Q: How does a binder cover a surface where long, charged arginines stand beside small, nonpolar alanines and prolines? That is the problem at this site on a Streptomyces winged helix-turn-helix domain-containing protein.

The target is: SVGVSSTVRPPLRYGDLELDETTYSVHRAGRTVELTPTEYALLRFLVRNAGRTVPKEQLLRHVWQYEHTPPESTVVETYISYLRRKLAALGPPLITTRRGVGYGLA

The starting nanobody is: QVQLQESGGGLVQPGGSLRLSCAASGSLSGIDFMGWYRQPPGKQREWVATILTSGITNYADSVKGRFAISRDNAKNTVYLQMNDLKPEDTAVYYCNAYTKKGESWGQGTQVTVSS

In silico complex, binder last:
């Protein structure tokens, strides 16, 4: 139908999370989660890859647009920590770490 | 790395109480929050409670109102006060900590609520 276009973005859902891709708002169990643009992009990528463990290198490439992993970079770990704390304030811990492999959703 | 040691498990009658302890040691900087999970016999591990460094707490619906999580910062210890215990609460209880480097887990402590 004509109503389906590149500007129409259905909300992303994962359990009690809802991400509105038009307004960039996030809710967990109906309550607002205040995210920075980078935190939103990270969460969105994890939600789009739900059911998989996402390697750090893939997160760097897709969320931060890095072609190569910097040797000492801790940006992924830092933003995962920010997301974890904000989400855990509203419900069960959601983001998992598989050491040496990457990150996913519970 | 963070090391976690649970204690306080045991056998208790329905309606009774227990307090579990989780002492954290090692590299304590960078802990985002701590919590408790449990694994009932023959079932998957399930979340019980979380306490953030800010003091915010959250509980699974099945334990809300009966269990209380708390933290003693001077002792680097998190507690789970379990009241009005039921046979369904029988499980191995695991303490965990979420850090920037990943998740750390204790070895678990057995809680058995006899019917």
């Amino acid at each position: 139908s004509v109503g389906v276009s590149s500007t129409v973005r259905p909300p992303l859902r994962y359990g009690d999370l809802e991400l509105d891709e038009t307004t960039y708002s996030v809710h967990r169990a109906g309550r607002t989660v205040e995210l920075t643009p980078t935190e939103y992009a990270l969460l969105r990528f994890l939600v789009r890859n739900a059911g998989r463990t996402v390697p750090k290198e893939q997160l760097l490439r897709h969320v931060w647009q890095y072609e190569h992993t910097p040797p000492e970079s801790t940006v992924v770990e830092t933003y995962i920590s920010y997301l974890r704390r904000k989400l855990a304030a509203l419900g069960p811990p959601l983001i998992t770490t598989r050491r040496g492999v990457g990150y996913g959703l519970a | 790395q963070v090391q976690l040691q649970e204690s306080g498990g045991g056998l208790v009658q329905p309606g009774g109480s227990l307090r579990l302890s989780c002492a954290a040691s090692g590299s304590l900087s960078g802990i985002d929050f701590m919590g408790w999970y449990r694994q009932p016999p023959g079932k998957q591990r399930e979340w019980v409670a979380t306490i953030l460094t800010s003091g915010i707490t959250n509980y699974a619906d099945s334990v809300k109102g009966r269990f209380a999580i708390s933290r003693d910062n001077a002792k680097n210890t998190v507690y789970l006060q379990m009241n009005d215990l039921k046979p369904e609460d029988t499980a191995v209880y695991y303490c965990n900590a979420y850090t920037k480097k990943g998740e750390s887990w204790g070895q678990g402590t057995q809680v058995t609520v006899s019917s």

A: With each chain numbered sequentially, the nanobody's D32 and E103 form salt bridges with the target's helical R85 and R84, respectively. Its F33, W47, L52 and I56 cover a patch formed by target A88, A89, P92 and P93. All structures and outcomes here are computed, not measured.

Q: With that design as the reference, what do D32→Y in CDR1 and K101→G in CDR3 do?

A: Computed binding goes down sharply. D32 hydrogen-bonds to target S81 besides pairing with R85, while K101 only grazes target R99. Losing the acid is a plausible cause, but the mutant has no reliable pose to inspect.

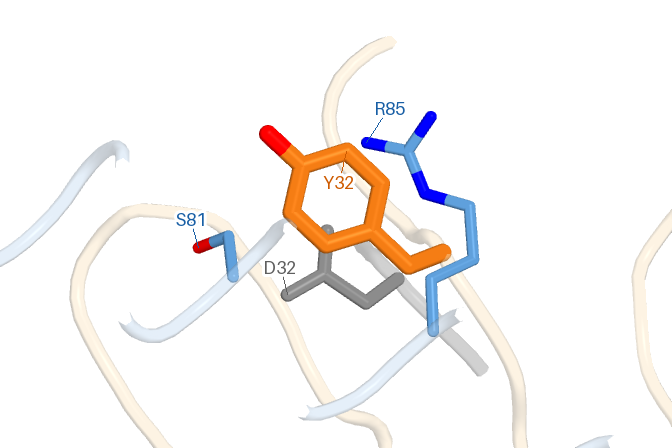
D32→Y near target S81 and R85, with the old side chain gray, the new one orange and target residues blue. Here and below, any dashes link polar atoms that lie close in one sampled model; the text goes by what most predictions agree on, which may be fewer bonds.

Q: What about D32→S, with T99→P and K100→Y in CDR3?

A: The modelled interface deteriorates badly, leaving no trustworthy placement. Serine cannot replace the salt bridge, proline may bend the loop, and a ring replaces the lysine lying against target S81. Any of these could contribute.

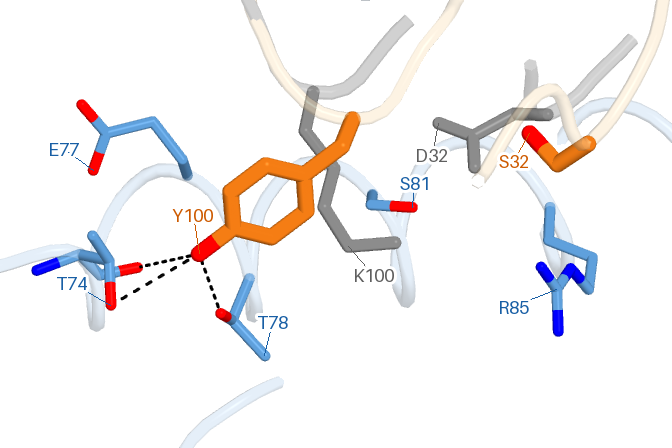
K100→Y and D32→S, with target E77, S81 and R85.

Q: And Y98→D, G102→S and E103→Q, all in CDR3?

A: Computed binding falls steeply, and the pose is uncertain. The mutations remove both the ring resting on target R84 and P93 and the charge with which E103 pairs with R84.

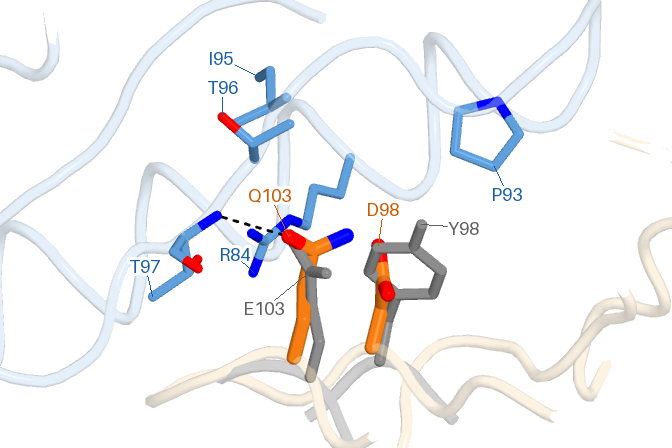
E103→Q and Y98→D, with target R84, P93 and T97.

Q: How does F33→Y in CDR1 fare alongside G102→S and E103→D?

A: There is a large drop in computed binding. Yet Y33 still sits against target R84, A88 and P93, D103 keeps the salt bridge, and S102 meets target R99. Nearby, binder L52 shifts from target A89 to R85. The contacts do not explain so large a loss.

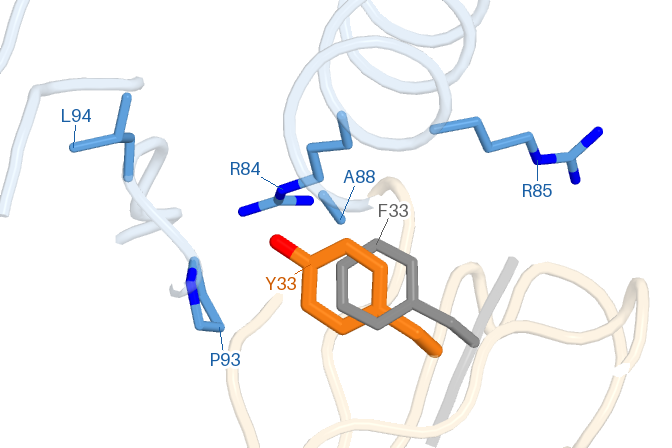
F33→Y beside target R84, A88 and P93.

Q: Suppose I56→L in CDR2 comes with Y98→P and G102→R?

A: The modelled interface deteriorates severely, with no dependable pose. I56 normally touches target A89, and leucine is chemically similar. Likelier suspects are proline distorting CDR3 and an added positive charge facing an arginine-rich surface.

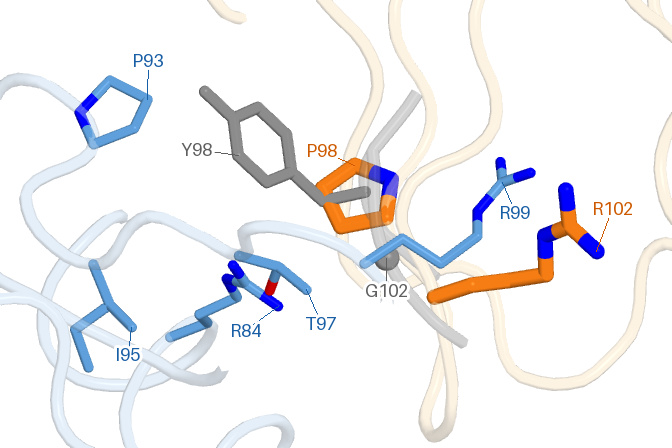
Y98→P and G102→R, with target R84, P93 and R99.

Q: What happens with Y98→H, G102→Y and E103→W?

A: Computed binding goes far down, and the nanobody cannot be placed with confidence. The acid pairing with target R84 is gone, and two added rings may crowd the strand around target T97.

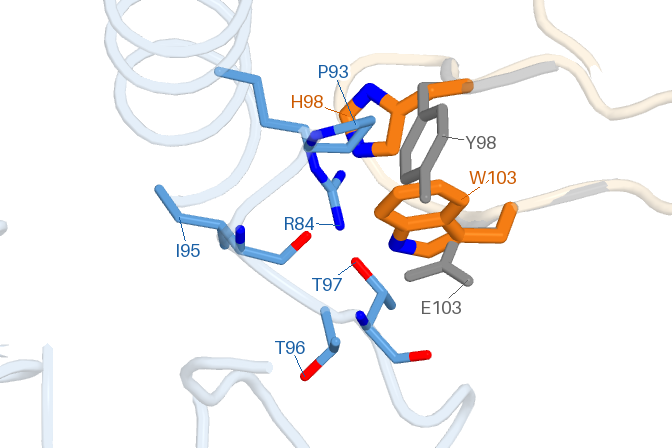
E103→W and Y98→H laid onto the reference pose, with target R84, P93 and T97.

Q: What about N58→T in CDR2 with K100→P?

A: The modelled interface improves, and this mutant becomes the reference. Position 58 trades hydrogen bonds to the backbone of target A88 and A89 for packing against A89. Position 100 leaves target S81 for E77 and gains a backbone hydrogen bond to target Y103. Framework Y37 and W47 gain contacts with target P93 and G91, respectively. Proline may steady a useful loop shape, though the two mutations are not separated here.

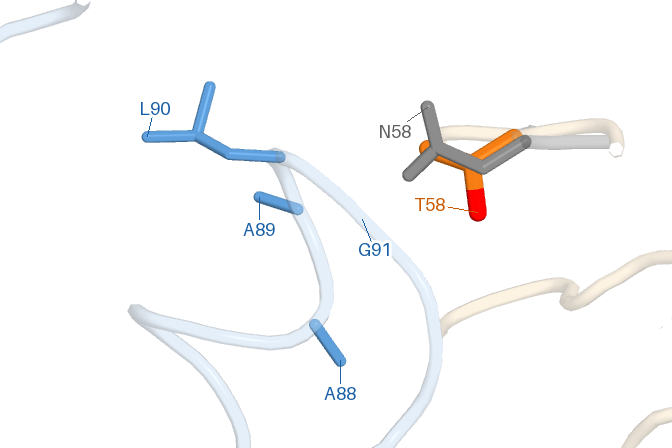
N58→T beside target A88, A89 and G91.

Q: And D32→L with K101→L?

A: Computed binding drops heavily, with no credible pose. Leucine can reproduce neither of D32's polar bonds to target S81 and R85. K101 only brushes the target, so the acid again seems the greater loss.

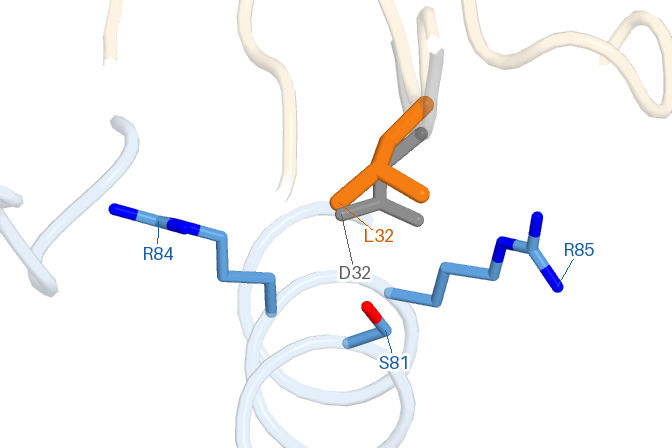
D32→L, with target S81, R84 and R85.

Q: What follows from T53→D in CDR2, plus T99→L and G102→E?

A: Computed binding goes up, and all three enter the reference. Two positions with little or no contact now form salt bridges: D53 with target R85, and E102 with target R99. Position 99 keeps a backbone hydrogen bond to target R84. Charge pairing is the likely benefit, though no single mutation can be credited.

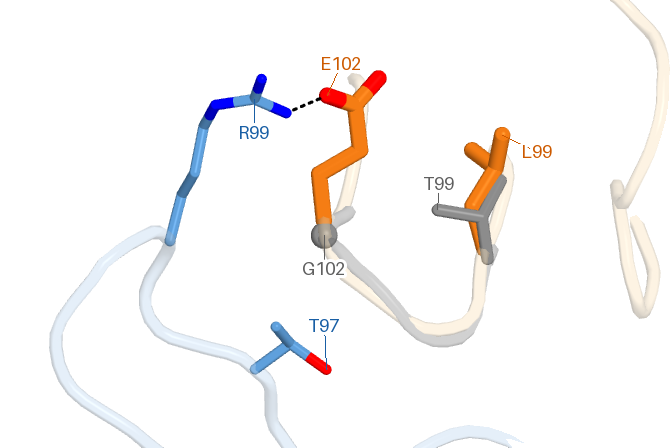
T99→L and G102→E, with target T97 and R99.

Q: What does I31→Y in CDR1 do alone?

A: The modelled interface deteriorates. Either residue only skims target R85, but binder I56 loses its contact with target A89, and E103 its contact with target T96. The larger ring may act indirectly, shifting how the nanobody sits.

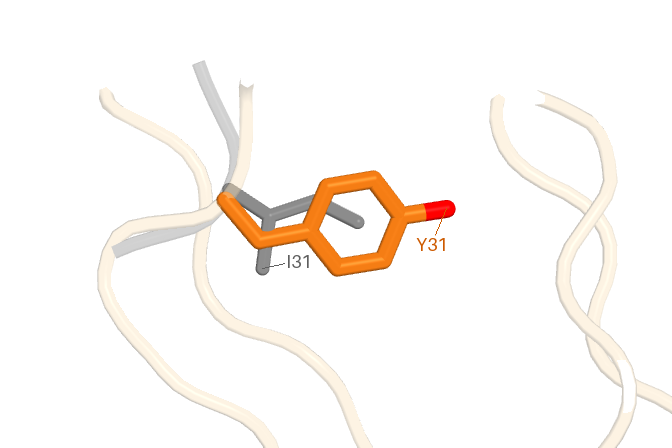
I31→Y, with no target residue close enough to draw.

Q: How about D32→R, I56→M and E102→R?

A: Computed binding plunges, and no pose is convincing. The acids paired with target R85 and R99 both become arginines, probably turning attraction into repulsion. Methionine's share is unknown.

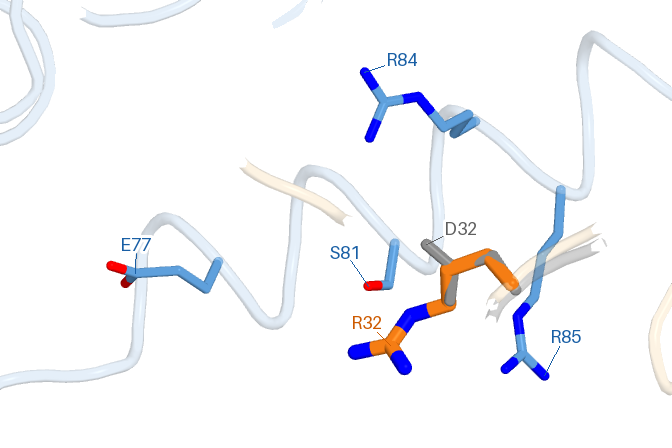
D32→R laid onto the reference pose, with target S81, R84 and R85.

Q: And I31→E, P100→I and E103→S?

A: The modelled interface deteriorates greatly. E31 bonds to target S81 and R85, but D32 loses those same bonds, so one acid merely displaces another. I100 reaches target I80, while its backbone hydrogen bond moves from target Y103 to T97. S103 still bonds to the backbone of T97 but lacks glutamate's packing against that strand.

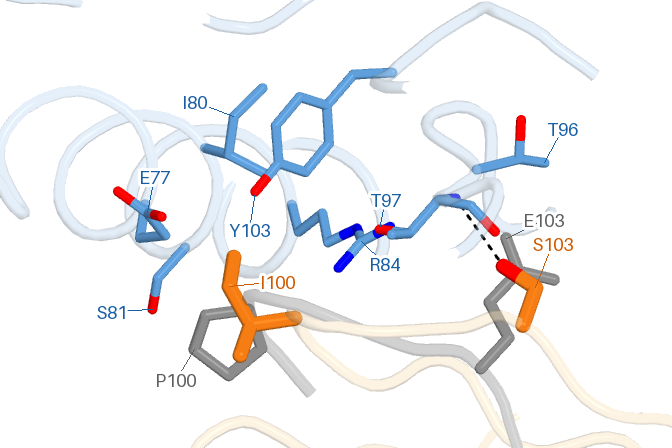
P100→I and E103→S, with target E77, I80, T97 and Y103.

Q: What if P100→K alone restores the starting residue?

A: Computed binding goes down. Lysine keeps the contact with target E77 and the backbone bond to target Y103, and touches S81, but brings positive charge near target R85. Proline is thus preferred, perhaps for being both rigid and neutral.

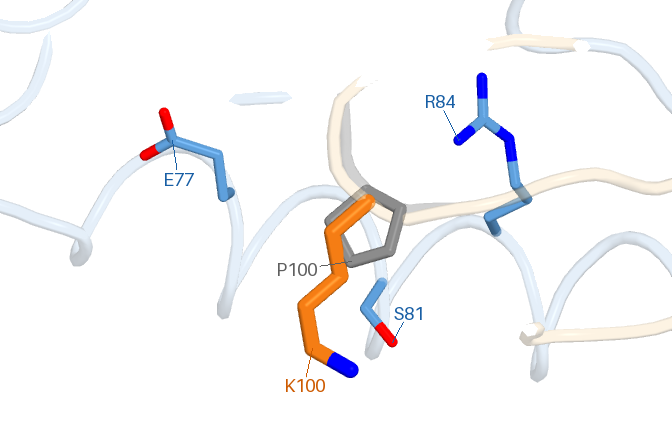
P100→K, with target E77, S81 and R84.

Q: And F33→L by itself?

A: Computed binding rises, and L33 joins the reference. Leucine still meets target R84, A88 and P93 but gives up R85, while binder I56 and E103 lose contact with target A89 and T96, respectively. A smaller, flexible hydrophobe may fit more easily, but the contacts offer no clear explanation.

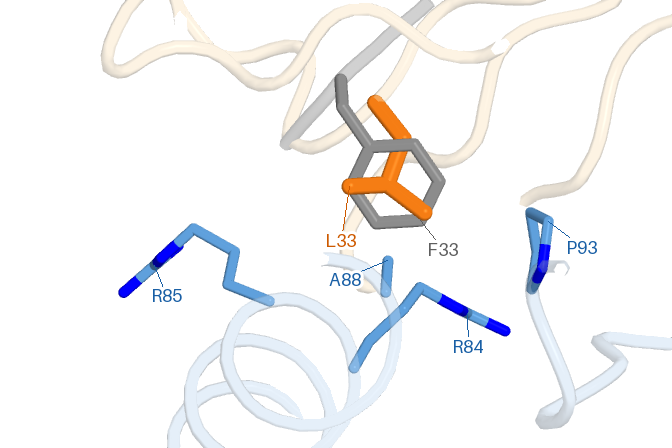
F33→L among target R84, R85, A88 and P93.

Q: What do Y98→A and L99→T do?

A: Computed binding is essentially unchanged, so the reference stays. Alanine touches target R84 but not P93, and threonine keeps the backbone bond to R84. Binder D32 gains a salt bridge to R84, while L33 loses target A88. The ring appears dispensable here, possibly through compensation.

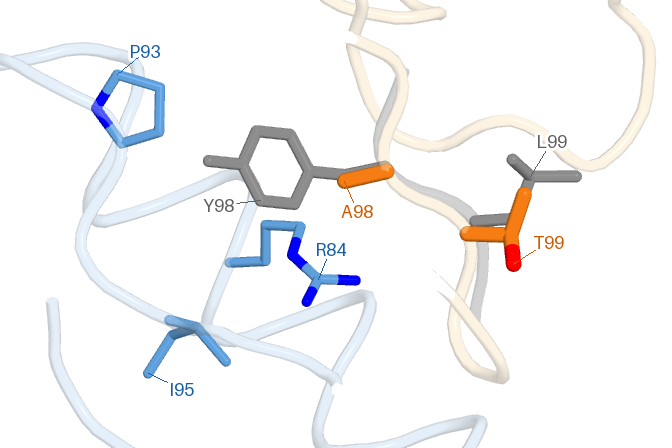
Y98→A and L99→T, with target R84, P93 and I95.

Q: What about D32→T and L33→I, with L52→S in CDR2?

A: The modelled interface deteriorates sharply. T32 touches target R85 without a salt bridge, I33 misses target P93, and S52 gives up leucine's packing across target R85, A88 and A89. Polar and nonpolar contacts disappear together, so the blame cannot be divided.

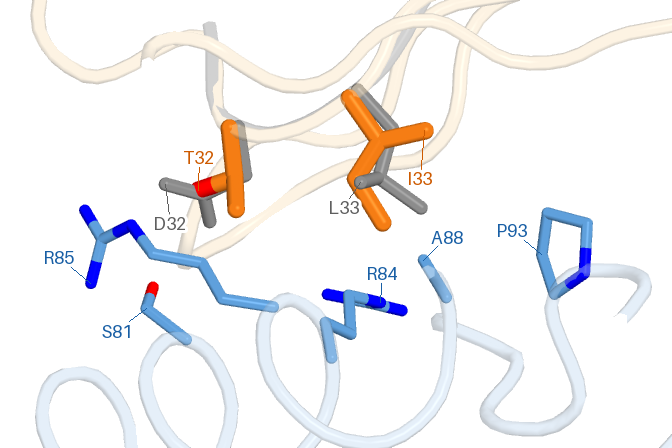
L33→I and D32→T, with target S81, R85, A88 and P93.

Q: And L52→K, D53→G and Y98→I?

A: Computed binding goes down a long way, leaving the pose unresolved. L52 and D53 both lie against target R85, so adding lysine while removing an acid may cause repulsion. The effect of I98 cannot be separated.

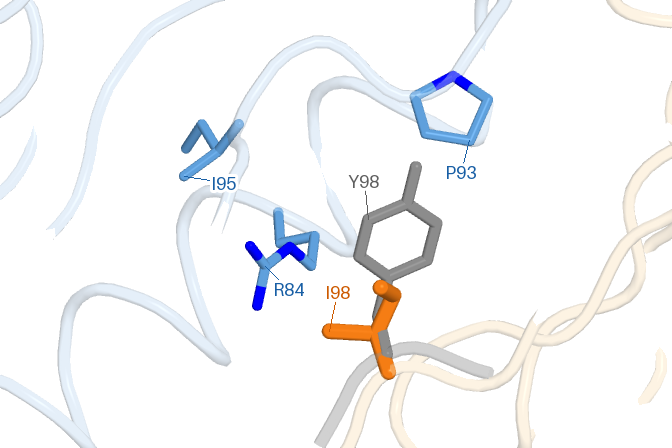
Y98→I laid onto the reference pose, with target R84, P93 and I95.

Q: What does Y98→D do alone?

A: The modelled interface deteriorates, even though D98 and D32 both gain salt bridges to target R84. Contact with target P93 is lost, but the alanine mutant loses it too without a net penalty. The cost may instead come from stripping water off a carboxylate or crowding acids together.

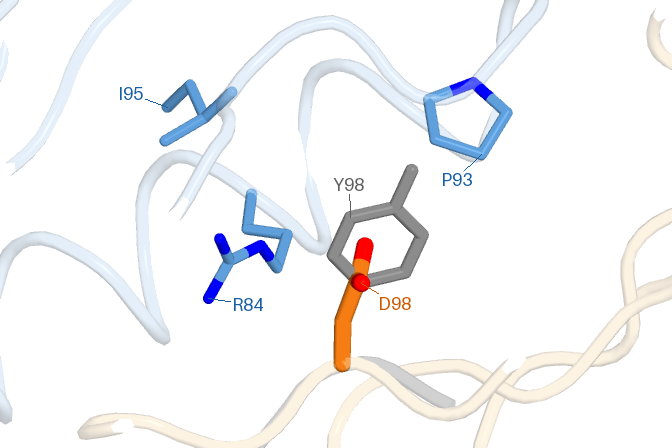
Y98→D, with target R84, P93 and I95.

Q: Which design comes out best overall?

A: The one carrying F33→L, T53→D, N58→T, T99→L, K100→P and G102→E. Its computed binding is far above that of the start, and its interface is confidently modelled.

Its sequence is: QVQLQESGGGLVQPGGSLRLSCAASGSLSGIDLMGWYRQPPGKQREWVATILDSGITTYADSVKGRFAISRDNAKNTVYLQMNDLKPEDTAVYYCNAYLPKEESWGQGTQVTVSS

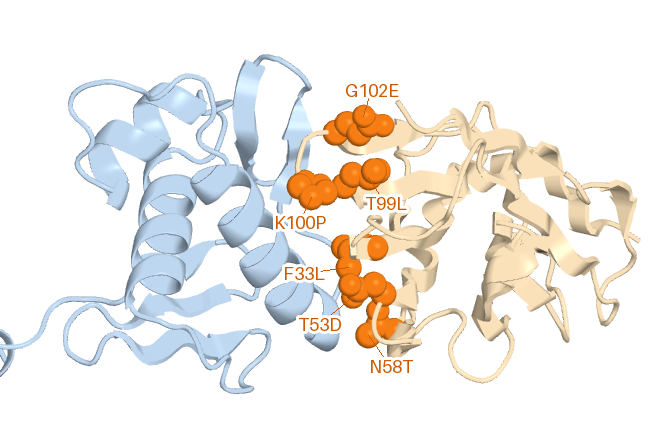
The final complex, with the target pale blue, the binder pale orange and side chains that differ from the start as orange spheres.

Q: So what does this target want from a binder?

A: The predictions favor well-placed acids around a nonpolar center. Binder D32 engages target S81 and R85, and E102 pairs with target R99. D53 also lies against R85, though its salt bridge does not persist. Binder L33, W47, L52 and T58 cover the alanine and proline patch, with leucine preferred to phenylalanine at 33. In CDR3, the predictions favor proline over lysine at 100 and retain E103 against target T97.

They disfavor mutants that replace D32, add positive charge near the target's arginines, or put tyrosine at 31. Nor is every acid welcome: at binder position 98, aspartate forms a salt bridge and computed binding still goes down.